Designing a minibinder against a DSBA-like thioredoxin domain

The site on this DSBA-like thioredoxin domain-containing protein from Diaporthales posed a mixed chemical problem. Aromatic side chains, which favor burial, lay alongside charged residues and loop backbone, which need water or polar partners. A 70-residue minibinder had to accommodate both.

Target sequence: MAPLIITIQTFSDTVCPWCYIGKKNLDRAIEIYKEQHPDVQFDMTWTPFYLYPKAKVSAYNKREYFLAKFGPAYAPAFFARVEEEAAALGLTMNWEGKCGNTRDSHILLLLAARQQQQQQQQQQQQQQQQKQKQKHCPPSASSTSSSTLLDLLADALFKGAFEQGRDISDRAFLVETALRVGLKVSSGKSDDKSNGKSQTREEALLAWLDSEEARAGADALDRYAKEEVGITAVPSYIVQGRYRVGGKQGPEVFLQLFERIRSAMPDGE

Starting binder: MSDGKLLMRVPAEDRRGNRYTVYVYENPDGKTADIYVFDADTGELVKAERLTFDELDEIAFQLPSMDFRD

Predicted complex (target, then binder):
Amino acid sequence: MAPLIITIQTFSDTVCPWCYIGKKNLDRAIEIYKEQHPDVQFDMTWTPFYLYPKAKVSAYNKREYFLAKFGPAYAPAFFARVEEEAAALGLTMNWEGKCGNTRDSHILLLLAARQQQQQQQQQQQQQQQQKQKQKHCPPSASSTSSSTLLDLLADALFKGAFEQGRDISDRAFLVETALRVGLKVSSGKSDDKSNGKSQTREEALLAWLDSEEARAGADALDRYAKEEVGITAVPSYIVQGRYRVGGKQGPEVFLQLFERIRSAMPDGE
Amino acid sequence: MSDGKLLMRVPAEDRRGNRYTVYVYENPDGKTADIYVFDADTGELVKAERLTFDELDEIAFQLPSMDFRD
């Protein structure tokens, strides 16, 4: 009997504070639902949405940038509302530091999603091999679930940008963070080895950020979100490929949707 | 136009190059805002919509680049 898999396609931008708050609320809903229904699995994807595709790198002071975009009549109340919701989640917003173009952050998030899928495929192959050889492998150790690589990277980037005054467009910040959460480009064995082709993991990530494949891939997904899916605001979510959830929602909206999906499954499959 | 307080006047351009001027007014209830979107070249009213502040906050970053004709 196959478990229920709830797929969630996230449309997001890393310069958007509501995308951070929305992710925290979604993560809370997922945690609650998995505790109630441990057999339900969640499959998260990331789709870039560029709020400011023409933004320059490290070109703006974050507080001044948002104030200029929103104006003096709206911006203070907007900051206060974000800060209030963040405080309810135990977060303290920091609007200082620079910001800029978000494409590179999305490239790393897409790479994290790819690496996560590859790890899941390898685990499935190992489980199939272990079933064929189970005579000498009694694995009784309990293993708790852990955050996915995409989750870890998105959380770290949002926290850096909105709580720690870091610059979401700054490659030093981006690469440092990606390395800390374990992101790789191709193989961890290509660094420091052999044949004069040694490349550090930092150098590999920087090369990936500059590659046409990575840049064109991220840009194509932004176009797909806007032109084919019709996303006009972030954060946005598509659950099970059909249920659209717009804006940052409290956990209760997601919990009700998850239960609707689960209860619609035929005969307890 | 709204009788409420003007919150924002935002020049906007979508990905196709269509240009707009967006006006956002706070309504007296303190809970909603009215958005009026004009084509910047013709002056045509393209969209008028009442939003809660939660809804306005969620799209506020996109206003300078939103596509109002699709």

Every structure and binding effect described here was computed rather than measured. Each round mutated the best design so far, called the incumbent, and was judged against it.

Round 1 made L7->A in the binder's first strand, where leucine had rested against target Y74. When it was modeled, the complex was destabilized. No reliable binding arrangement emerged, perhaps because alanine was too short to cover the aromatic ring.

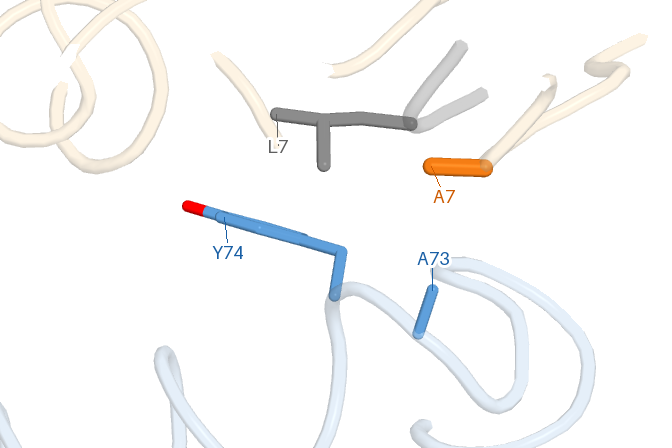
L7->A near target A73 and Y74, with the old side chain gray, the new one orange and target residues blue. Here and below, any dashes link polar atoms that lie close in one sampled model; a bond that most other predictions lack is treated as absent in the text.

Round 2 made D57->Y in the binder's helix. The aspartate had touched target W18 and F78, hydrogen-bonded to Y74 and, through backbone, to W18, and formed a salt bridge with R81. The prediction was a worse binder. Its placement was uncertain, but a bulky, neutral ring could not have replaced the charge pairing.

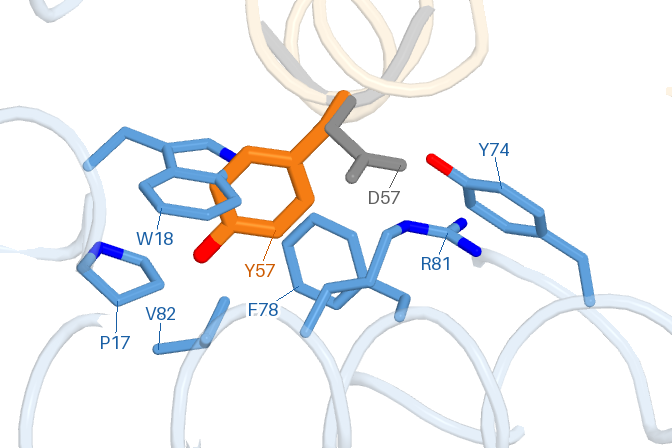
D57->Y, overlaid on the incumbent's pose, among target W18, Y74, F78 and R81.

Round 3 made Q62->E at a helix position that had touched target F49, L51 and A233. The model estimated that this diminished binding. It found no dependable pose, possibly because a charge is costly to bury among nonpolar groups.

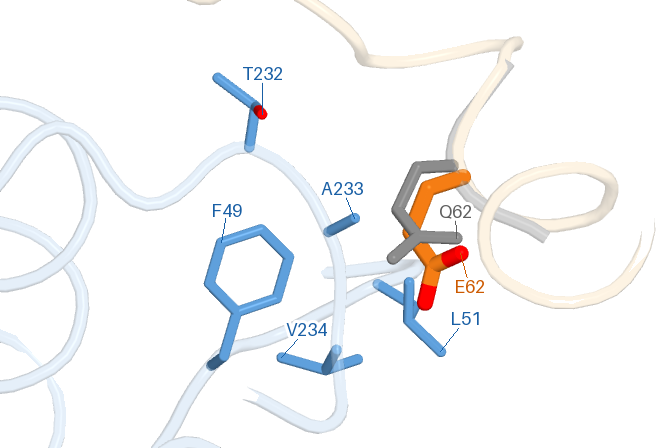
Q62->E, overlaid on the incumbent's pose, near target F49, L51 and A233.

Round 4 made L56->Y, replacing a helix leucine that had leaned on target Y74. According to the prediction, the variant bound less well than the incumbent. It could not be placed with confidence, so crowding by the larger ring remained a guess.

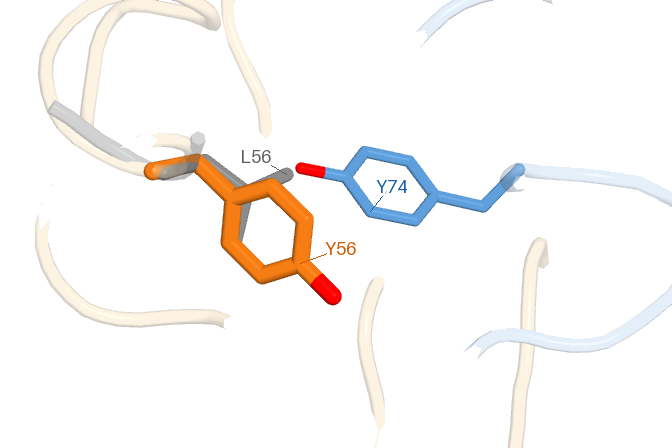
L56->Y, overlaid on the incumbent's pose, beside target Y74.

Round 5 made Q62->R, revisiting the glutamine beside target F49, L51 and A233. Introducing arginine was expected to lower binding. The pose was again unresolved. With both charges disfavored, this spot seemed to prefer a neutral residue.

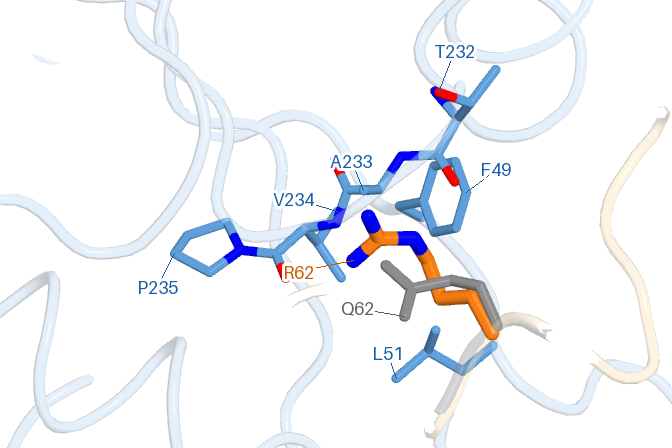
Q62->R, overlaid on the incumbent's pose, near target F49, L51 and A233.

Round 6 combined R15->Q and D57->A. The binder's loop arginine had touched target K226 and paired with E227, while the aspartate had paired with target R81. The mutations lowered predicted affinity. No trustworthy pose remained, and although both salt bridges had been removed, neither loss could be blamed alone.

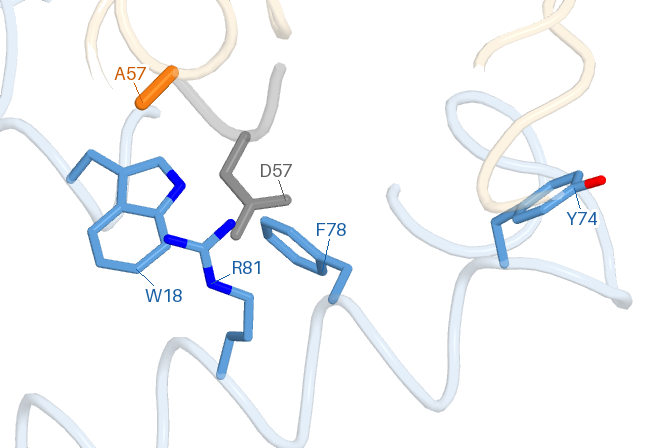
D57->A among target W18, Y74, F78 and R81.

Round 7 made F61->M in the helix, where phenylalanine had nestled among target P17, L51, Y52, F66, F70 and F78. When it was modeled, the complex was stabilized. Methionine kept those neighbors and a backbone hydrogen bond to Y52, and also reached C16, although binder I59 and Q62 lost contact with target A233 and F49, respectively. A flexible chain probably fitted this hydrophobic pocket better than a rigid ring. The variant became the incumbent.

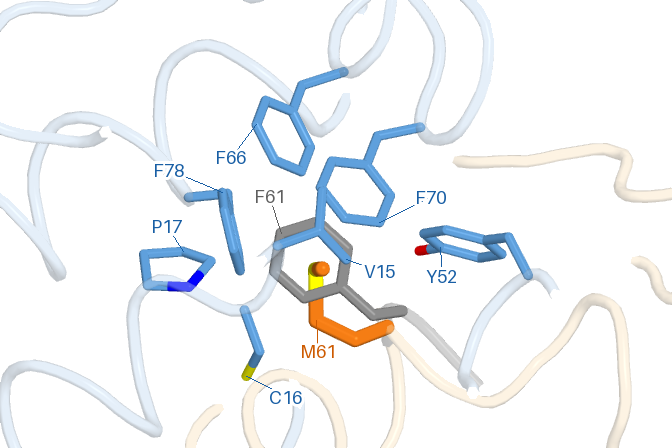
F61->M among target C16, P17, Y52, F66, F70 and F78.

Round 8 made E58->Y, replacing a helix glutamate that had touched target G247. The prediction was a far better binder. Tyrosine lay against target A233, V234, P235, G246 and G247, hydrogen-bonding to S236 and to the backbone of A233, P235 and G247. Glycines leave backbone accessible, which likely suited a flat ring with a polar tip. The mutation was carried forward.

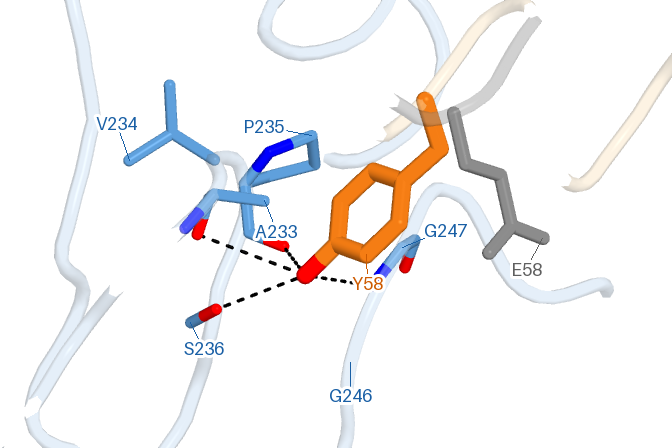
E58->Y beside target A233 through S236, G246 and G247.

Round 9 combined R15->M and Q62->N. In the incumbent, the arginine had touched target K226 and hydrogen-bonded to its backbone, while the glutamine had touched target L51 and A233. The model estimated that the pair boosted binding. Methionine lay along K226 and E227, presumably against their hydrocarbon stems. Asparagine, shorter but still neutral, met target F49 and L51 and hydrogen-bonded to the T232 backbone. Binder M61 also reached target K69. Both mutations were kept, although their contributions could not be separated.

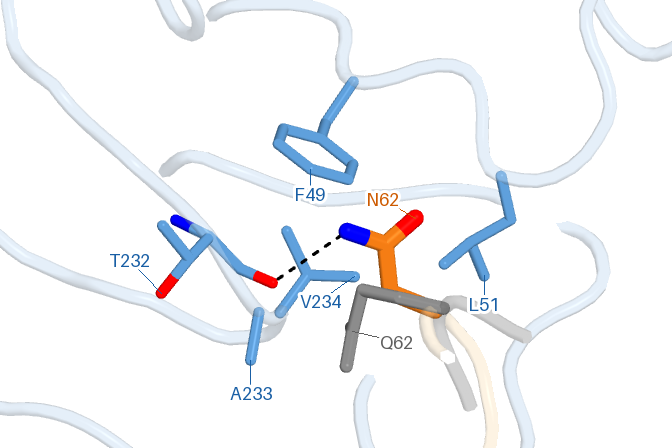
Q62->N near target F49, L51 and T232.

Round 10 made Y23->E in the binder's second strand, at a residue with no lasting target contact. According to the prediction, the variant bound more weakly than the incumbent. Glutamate made no steady contact either, but binder M8 lost target F70. The tyrosine may have helped position the first strand.

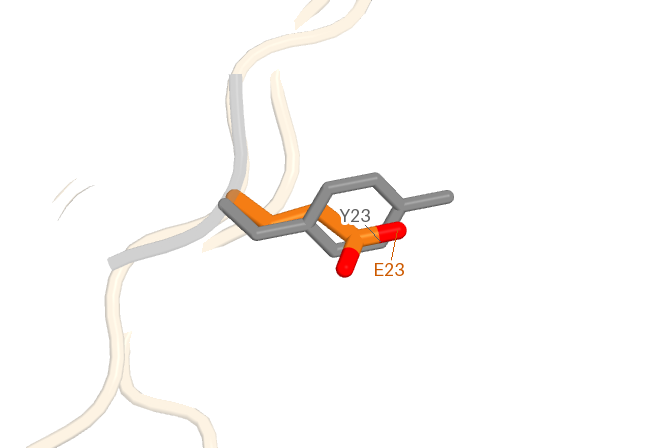
Y23->E, with no target residue close enough to draw.

Round 11 combined L56->V and Y58->F. The leucine had touched target Y74, and the tyrosine had hydrogen-bonded to target A233, P235, S236 and G247. Introducing the pair was expected to lower binding sharply. Valine still touched Y74 and phenylalanine kept the ring's packing, but the hydrogen bonds vanished. The missing hydroxyl was the likeliest cause, though valine, which suits helices less well, may have contributed.

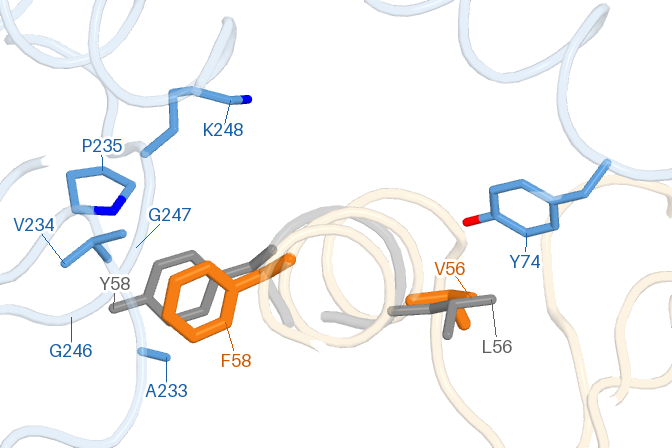
L56->V and Y58->F near target Y74, A233, P235 and G247.

Round 12 made F53->M, replacing a helix ring that had rested on target R81. This lowered predicted affinity. Methionine found no lasting partner, and binder D57 lost target F78. Binder D54 lost both a salt bridge to target K248 and an unfavorable approach to E85. An aromatic face against arginine may have steadied this end of the helix.

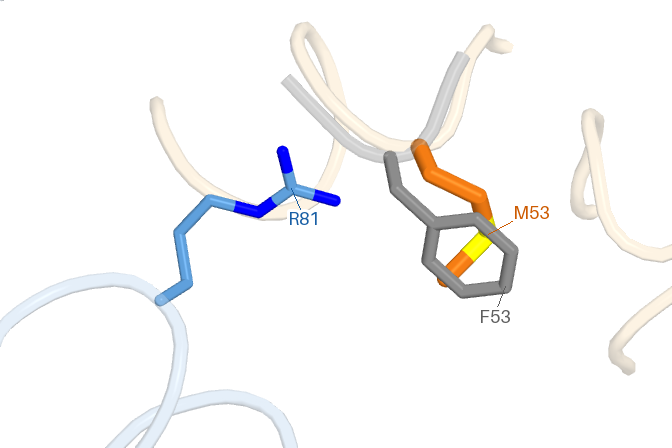
F53->M beside target R81.

Round 13 made M1->P at the binder's N-terminus, which had no regular contact with the target. When it was modeled, the complex was essentially unaffected. Proline also stayed clear of the interface, and the incumbent was retained.

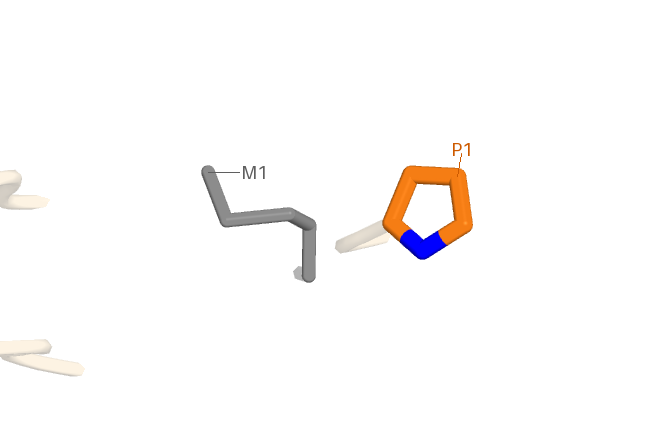
M1->P, with no target residue close enough to draw.

Round 14 combined M1->P with I59->F, replacing the unengaged terminus and a helix isoleucine that had only grazed target A233. The prediction was a worse binder. Neither new residue held a target contact. Binder M61 traded target L51 for W18, N62 gained target A233 and V234, and D57 lost F78 and its backbone bond to W18. Since proline alone had been neutral, phenylalanine was probably responsible, perhaps by shifting the helix.

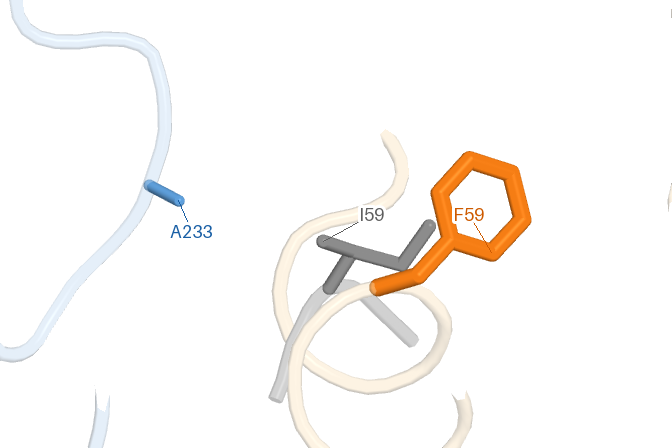
I59->F near target A233.

Round 15 made E49->V in the binder's fourth strand, where glutamate had no persistent target partner. The model estimated that this greatly diminished binding. Valine had no partner either, yet binder M15 left target K226 and E227, and D57 lost its backbone bond to W18. Binder N62 and L63 gained contacts elsewhere. These shifts suggested an indirect effect but did not explain its size.

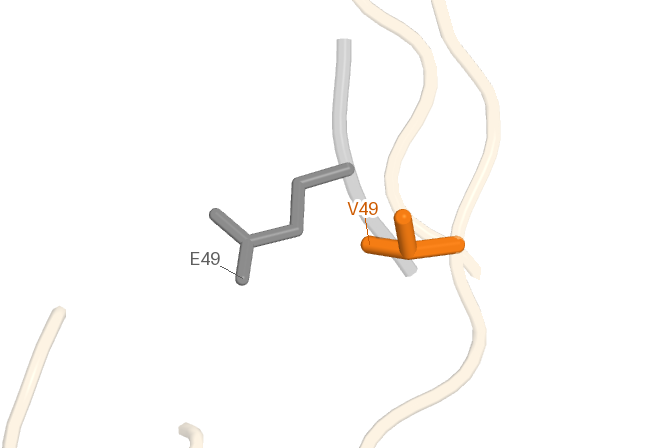
E49->V, with no target residue close enough to draw.

The best design was the round 9 incumbent, carrying R15->M, E58->Y, F61->M and Q62->N. It had a confidently modeled interface and was predicted to bind far better than the start.

Final binder: MSDGKLLMRVPAEDMRGNRYTVYVYENPDGKTADIYVFDADTGELVKAERLTFDELDYIAMNLPSMDFRD

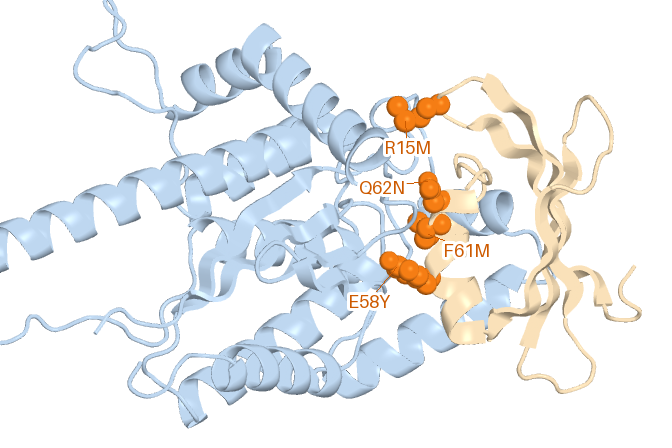
The final complex, with the target pale blue, the binder pale orange and mutated side chains as orange spheres.

For this target, the predictions favored a flexible hydrophobe at binder position 61, in the pocket by target F66, F70 and F78, and tyrosine at 58, packing and hydrogen-bonding along the target's A233 to S236 stretch and G247. They favored keeping binder D57 and the aromatic F53 against target R81, and leucines at 7 and 56 against target Y74. A small neutral amide at binder 62 and methionine at 15 were supported as a pair. They disfavored charge at 62, aromatic bulk at 56, 57 and probably 59, and the substitutions tried at binder Y23 and E49, which mattered despite lacking steady target contacts.